# Side-chain swaps in a minibinder against a trafficking protein particle complex subunit

Target, a eukaryotic trafficking protein particle complex subunit: MPGTFYFVIVGTKDNPIYEAEFTPQINELNEGSPMKEDQKHLSQFIIHTALDVVDELMWCYKESYLKVVDKFNEWYISAYVTANGMRFMLLHDTTNPEGIKNFFSEVHELYIKVLLNPFYEINSPITSKAFDNKVQQLRRKYLI

Starting minibinder: ESEQSRRLFELIDEAKAGRLPRKENKIILQLIMEFMSLGDSPEGRREKQAILDEIASRIAYWNEQYYRANQ

Predicted starting complex, target first:
Amino acid sequence: MPGTFYFVIVGTKDNPIYEAEFTPQINELNEGSPMKEDQKHLSQFIIHTALDVVDELMWCYKESYLKVVDKFNEWYISAYVTANGMRFMLLHDTTNPEGIKNFFSEVHELYIKVLLNPFYEINSPITSKAFDNKVQQLRRKYLI
Amino acid sequence: ESEQSRRLFELIDEAKAGRLPRKENKIILQLIMEFMSLGDSPEGRREKQAILDEIASRIAYWNEQYYRANQ
């Protein structure tokens, strides 16, 4: 659990359009993944419950970066909202507000570049390997 | 992947699709954590089943309340 980050971009229909998870133990274990699968489903539900708070704050708060919007046990949920209603959600157990803000801002720039593709449809999954590689680089840069 | 874990995943998906109040989602989160803390001994499996039944009952109750409120 410690050191795990789960990042989701949630579309305007409450659909995930991009997900990224970092669990250092995955690369070191030969075991099956029932803990990984259980943890993924738990993380998804935690994010789901935090969306209600984000949606309330979007009506009252004018900043894109909403900071920590929810907490569950040792986990924090930080959020960032784009002008077109995409919600960037990060589940984390560390306190790094400047790193998280920078991560969100730079992922937002990557997302804007995705929107420049005339074949990309808003709310569609982002399946580009290049996008994923860049997000993983930003995770390593800012979410230490 | 046990049958109980598969059922838990189904219930999580149902809860996400449902119209549960925020307080209910927090209760379900705690039940999920309790489920994941249990082992696969006979006692553990019995407690897991009770948790699954509780989650299912809460989802069914609130889905019915939402349906009634939107007639």
């Amino acid at each position: 659990m410690p050191g795990t980050f789960y990042f989701v971009i949630v579309g305007t229909k409450d659909n995930p359009i991009y997900e990224a998870e970092f669990t250092p133990q995955i690369n070191e274990l030969n075991e099956g993944s029932p803990m990984k699968e259980d943890q993924k489903h738990l993380s998804q539900f935690i994010i789901h419950t935090a969306l209600d708070v984000v949606d309330e704050l979007m009506w009252c708060y004018k900043e894109s970066y909403l900071k920590v919007v929810d907490k569950f046990n040792e986990w924090y949920i930080s959020a960032y909202v784009t002008a077109n209603g995409m919600r960037f959600m990060l589940l984390h157990d560390t306190t790094n507000p400047e790193g998280i803000k920078n991560f969100f801002s730079e992922v937002h720039e990557l997302y804007i570049k995705v929107l420049l593709n005339p074949f990309y449809e808003i709310n569609s999954p982002i399946t580009s390997k290049a996008f994923d590689n860049k997000v993983q680089q930003l995770r390593r840069k800012y979410l230490i | 992947e046990s049958e109980q874990s598969r059922r838990l995943f189904e219930l999580i998906d149902e809860a996400k699709a449902g119209r549960l109040p925020r307080k209910e989602n927090k209760i379900i989160l705690q039940l999920i954590m309790e489920f994941m803390s249990l082992g696969d001994s006979p006692e553990g499996r019995r407690e897991k089943q009770a948790i699954l039944d509780e989650i299912a009952s809460r989802i069914a109750y609130w889905n019915e309340q939402y349906y009634r409120a939107n007639q």

All structures here are computed models, and every effect on binding is a prediction drawn from them rather than a measurement.

## The binder's two contact helices

The first variant, with tyrosine in place of Arg22 and glycine in place of Asn25 in the binder's second helix, is predicted to be neutral for binding. Tyr22 trades arginine's salt bridge with target Asp70 for a hydrogen bond, keeps the contact with Val53 and loses a bond to the Thr49 backbone. Gly25, lacking a side chain, all but leaves target Phe45 and Thr49. The starting design remains the parent sequence.

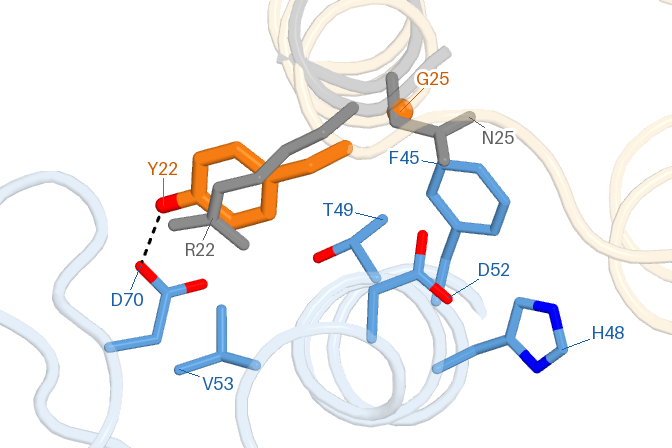
Tyrosine in place of Arg22 and glycine in place of Asn25 near target Phe45, Thr49, Val53 and Asp70, with old side chains gray, new ones orange and target residues blue. Throughout, dashed lines are the polar contacts of just the one model drawn; the discussion ignores those that don't recur across predictions.

With lysine in place of Met36, farther along that helix, the modeled interaction is undisturbed. Lysine still lies against target Leu42 and adds a salt bridge to Asp38, but binder Ile32 loses contact with Leu42. The exposed charge pair may be worth little in water, and the swap is not kept.

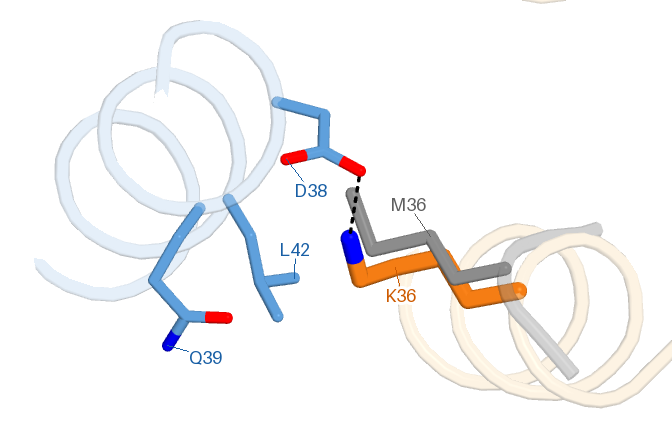
Lysine in place of Met36, beside target Asp38, Gln39 and Leu42.

For methionine in place of Phe9 and tryptophan in place of Lys16, both in the first helix, predicted affinity is far lower than the parent's. Phe9 ordinarily rests on target Glu37, Asp38 and His41, and Lys16 on Phe45 and His48. The variant yields no reliable complex, so contacts cannot show whether the lost ring or the added bulk is responsible.

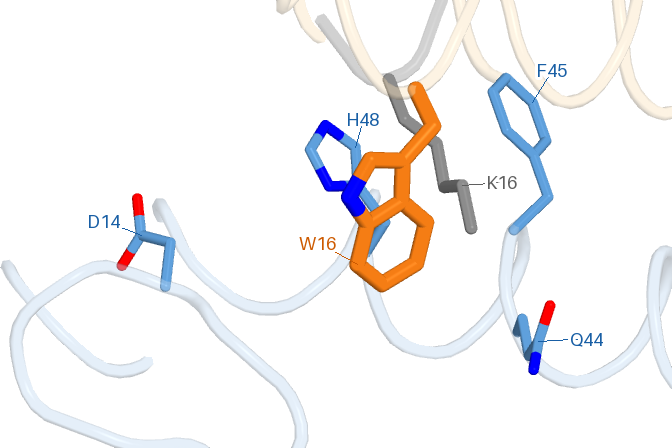
Tryptophan in place of Lys16, with target Gln44, Phe45 and His48.

Tyrosine in place of Arg22, on its own, is predicted to be strongly favorable for binding. The ring covers target Thr49, Val53 and Asp70 while hydrogen-bonding to Asp70, and binder Lys26 and Leu29 now also reach Thr49. Tyrosine plausibly suits this partly nonpolar, partly acidic patch, and the comparison suggests that Gly25 canceled the benefit in the first variant. This becomes the parent sequence.

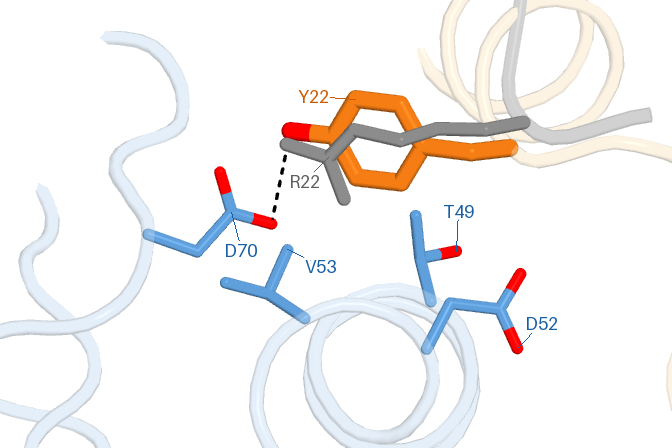
Tyrosine in place of Arg22, among target Thr49, Asp52, Val53 and Asp70.

## Around target Phe45, Phe72 and His41

With methionine in place of Lys16, glutamine in place of Lys26 and alanine in place of Leu29, the computed interaction is undermined. Met16 stays on target Phe45 and His48 but lacks lysine's hydrogen bond to Gln44. Gln26 gives up the salt bridge to Asp70 and the bond to the Lys71 backbone, while Ala29 no longer reaches Ile46 or Thr49. Tyr22 also slips off target Val53. These losses may add up, but no single swap can be blamed, and the parent stands.

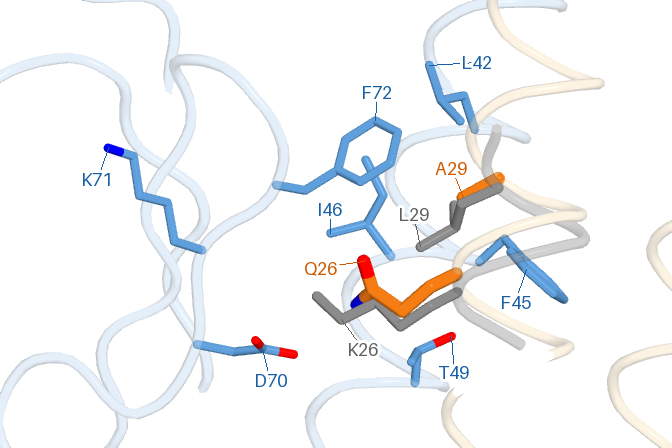
Alanine in place of Leu29 and glutamine in place of Lys26, with target Phe45, Ile46, Thr49, Asp70 and Phe72.

Predicted affinity is far lower with asparagine in place of both Ile12 and Lys26 and methionine in place of Leu29. No dependable binding arrangement emerges. Ile12 normally covers target His41 and Phe45, so a polar amide there is a plausible liability, though the other swaps also alter contacts, with Asp70 and the Phe45–Phe72 surface.

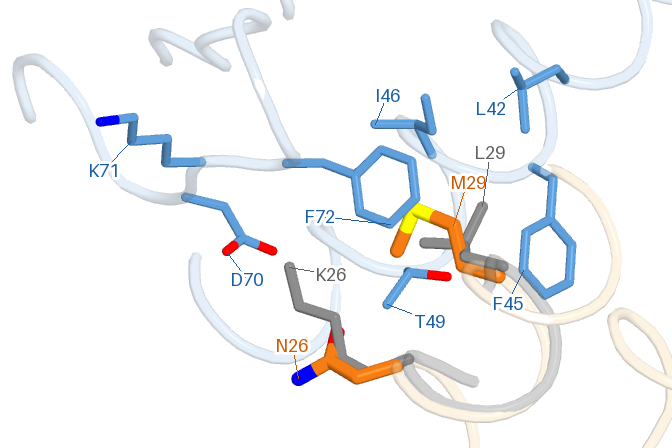
Methionine in place of Leu29 and asparagine in place of Lys26, with target Phe45, Ile46, Asp70 and Phe72.

Tyrosine in place of Phe9, together with methionine in place of Lys16, is favorable for predicted binding. Tyr9 retains the ring contacts with target Glu37, Asp38 and His41 and adds a hydrogen bond to the Asp38 backbone. Met16 exchanges a hydrogen bond to Gln44 for packing, staying on Phe45 and His48, and binder Gln30 gains a bond to Asn73. The swaps' separate contributions are unresolved, and both enter the parent sequence.

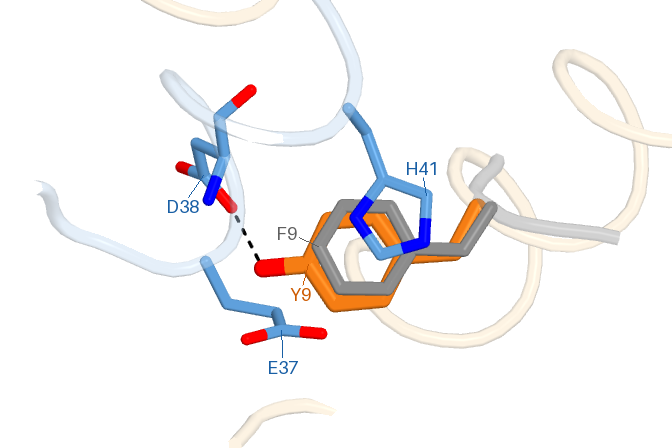
Tyrosine in place of Phe9, beside target Glu37, Asp38 and His41.

Tyrosine in place of Met33, in the second helix, leaves the modeled interaction essentially undisturbed. The ring touches target Phe72 and Trp75 but misses Leu42, and binder Gln30 loses its contacts with Phe72 and Asn73. Aromatic packing may compensate; the parent is unchanged.

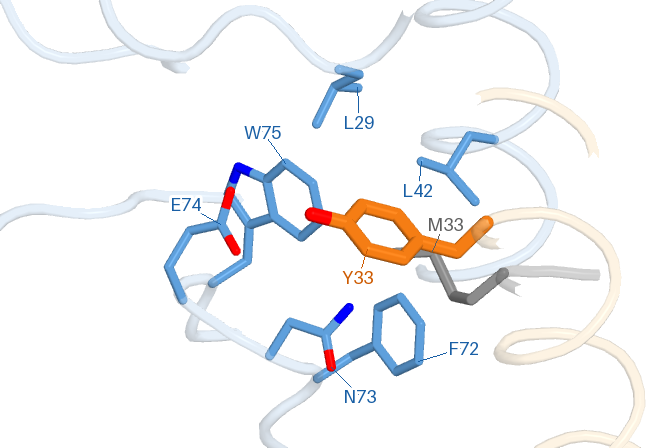
Tyrosine in place of Met33, with target Leu42, Phe72, Asn73 and Trp75.

Predicted affinity is similar to the parent's with alanine in place of Ile28, valine in place of Leu29 and isoleucine in place of Met36. Ala28 still touches target Phe45, Val29 keeps Phe45, Ile46 and Phe72 while losing Thr49, and Ile36 remains on Asp38 and Leu42. These positions appear to accept other aliphatic shapes, but none of the swaps is carried forward.

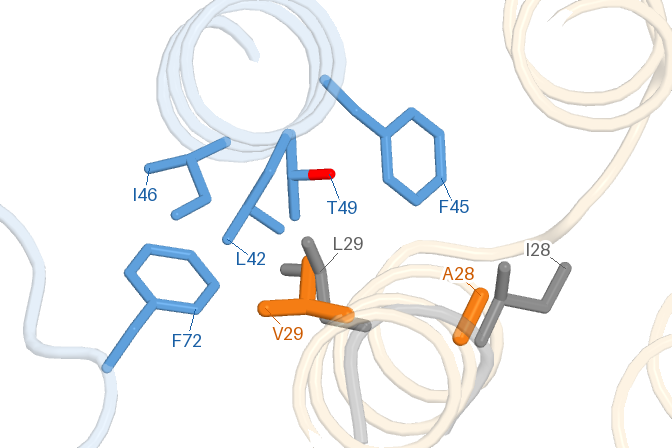
Valine in place of Leu29 and alanine in place of Ile28, with target Phe45, Ile46, Thr49 and Phe72.

Histidine in place of Tyr9 with phenylalanine in place of Met16 is predicted to be strongly unfavorable for binding. His9 keeps the same target neighbors, with a hydrogen bond to Asp38 replacing the one to its backbone. Phe16 engages only His48, abandoning Gln44 and Phe45, and binder Gln30 comes away from Phe72 and Asn73. A rigid ring may fit position 16 poorly, although histidine's share of the loss is unknown.

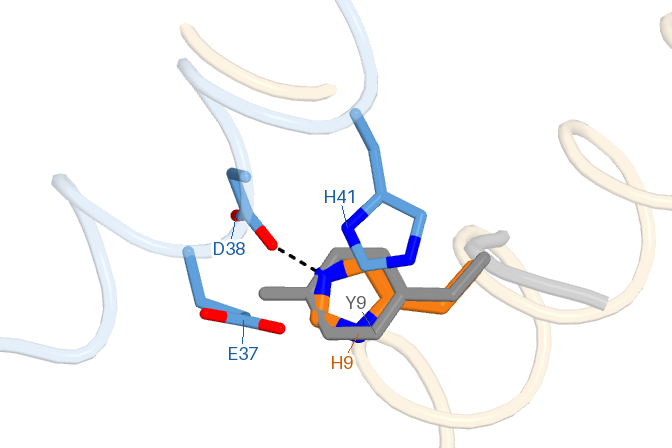
Histidine in place of Tyr9, beside target Glu37, Asp38 and His41.

With arginine in place of Tyr9, methionine in place of Ala15 and tryptophan in place of Leu29, the computed interaction is severely undermined. The model cannot place this binder with confidence. Ala15 and Leu29 both sit against target Phe45, so enlarging them may crowd it, while Arg9 removes the ring beside His41. The parent is retained.

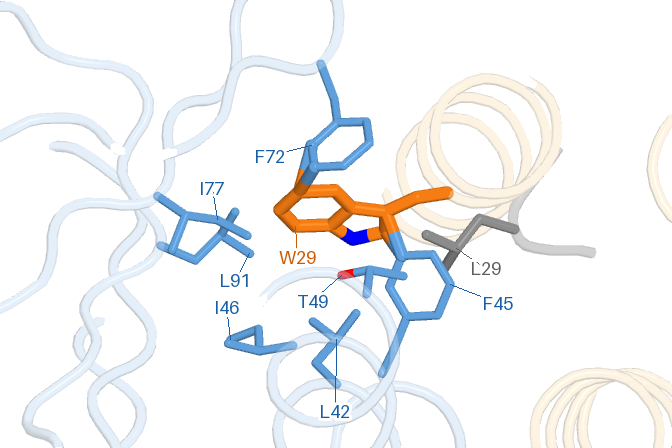
Tryptophan in place of Leu29, with target Leu42, Phe45, Ile46 and Phe72.

For alanine in place of Leu29 alone, predicted affinity is similar. The methyl group still meets target Phe45 and Phe72, though not Ile46 or Thr49. Leucine's extra reach seems dispensable here, which argues against Ala29 as the sole cause of the earlier decline alongside Met16 and Gln26. The parent keeps Leu29.

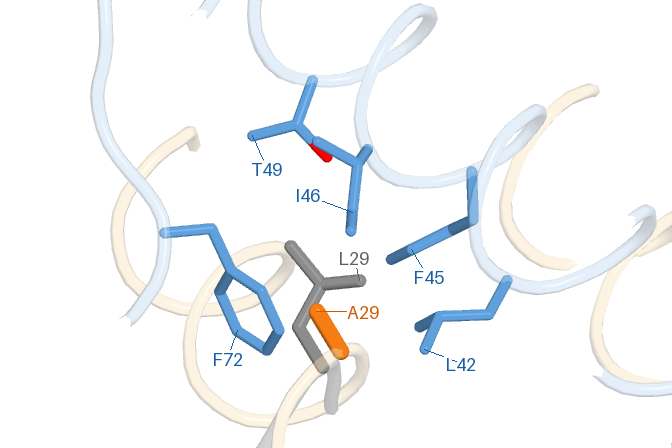
Alanine in place of Leu29, with target Phe45, Ile46, Thr49 and Phe72.

## The target's acidic rim and adjoining strands

Lysine in place of Asn25, alanine in place of Leu29 and tyrosine in place of Met33 are together favorable for predicted binding. Lys25 preserves asparagine's contacts with target Phe45 and Thr49, and adds a hydrogen bond to His48 and a salt bridge to Asp52. Ala29 touches Phe45 and Phe72, while Tyr33 lies on Leu42 and Phe72 rather than extending to Trp75. Because those two swaps are individually neutral, Lys25 is the likeliest contributor, but it is never tested alone. All three pass into the parent sequence.

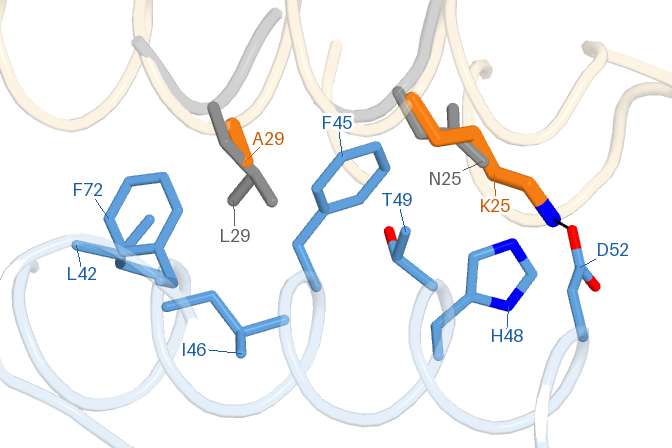
Lysine in place of Asn25 and alanine in place of Leu29, with target Phe45, His48, Asp52 and Phe72.

The modeled interaction is undisturbed by tryptophan in place of Gln30. The indole keeps the contact with target Phe72 and reaches the loop residue Asn73, to which binder Tyr33 now hydrogen-bonds. The contacts do not explain why this brings no gain, and Gln30 stays.

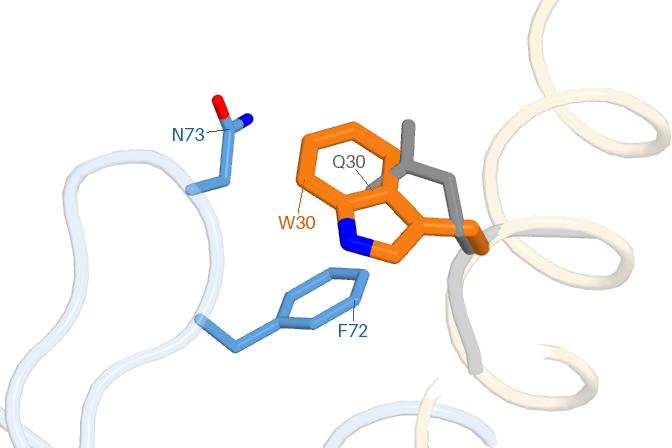
Tryptophan in place of Gln30, beside target Phe72 and Asn73.

With arginine in place of Lys25, lysine in place of Ile28 and phenylalanine in place of Met36, predicted affinity is far lower. No trustworthy complex is available to inspect. Lys28 would put a charge near target Phe45, Arg25 might not reproduce lysine's fit to His48 and Asp52, and Phe36 could crowd Leu42. Any of these might account for the result, and none is kept.

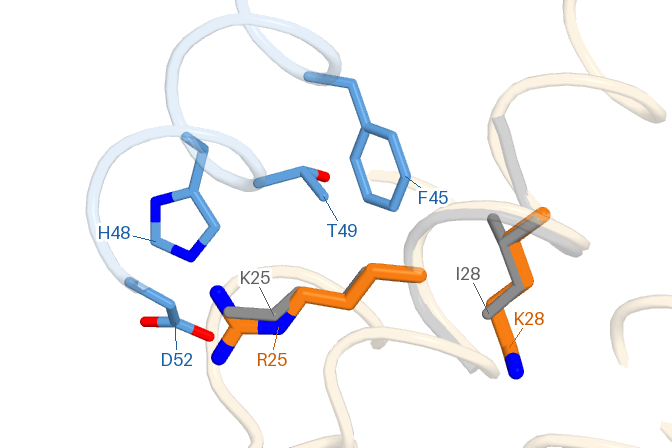
Arginine in place of Lys25 and lysine in place of Ile28, with target Phe45, His48 and Asp52.

Methionine in place of Lys26 with isoleucine in place of Met36 is predicted to be neutral for binding. Met26 retains target Thr49 but forfeits the bonds to Asp70 and the Lys71 backbone, and Ile36 keeps Asp38 and Leu42 while losing Gln39. Lysine's polar contacts thus appear dispensable in this background. The parent is unchanged.

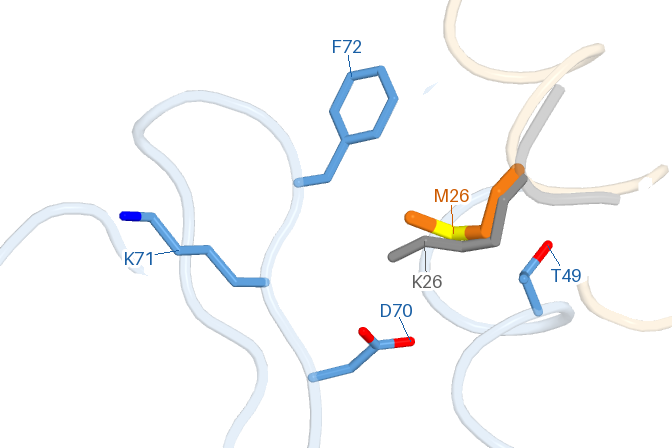
Methionine in place of Lys26, with target Thr49, Asp70, Lys71 and Phe72.

## The interface as a whole

The best design carries Tyr9, Met16, Tyr22, Lys25, Ala29 and Tyr33, and is predicted to bind far better than the starting minibinder, with a confidently modeled interface.

Final sequence: ESEQSRRLYELIDEAMAGRLPYKEKKIIAQLIYEFMSLGDSPEGRREKQAILDEIASRIAYWNEQYYRANQ

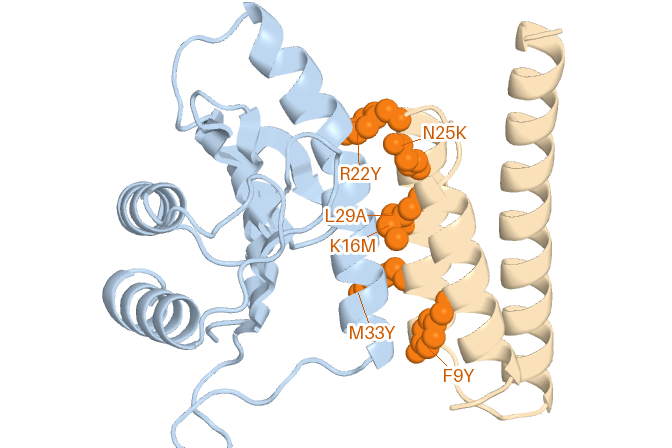
The final complex, with the target pale blue, the binder pale orange and side chains that differ from the start shown as orange spheres.

The predictions favor a nonpolar core over target Leu42, Phe45 and Phe72, supplied by binder Ile12, Ala15, Met16, Ile28, Ala29, Ile32, Tyr33 and Met36. Position 29 can be small, and position 33 accepts methionine or tyrosine. Around this core, they favor side chains that both pack and make polar bonds. Tyrosine at 22, facing target Val53 and Asp70, has the clearest support. Tyrosine at 9, facing Asp38 and His41, and lysine at 25, facing His48 and Asp52, are supported only in combinations. Positions 26, 30 and 36 tolerate some variation.

The predictions argue against glycine at 25. More tentatively, since the evidence comes from combined swaps, they disfavor large rings at 16 or 29, polar or charged groups at 12 or 28, and anything tested at 9 other than phenylalanine or tyrosine.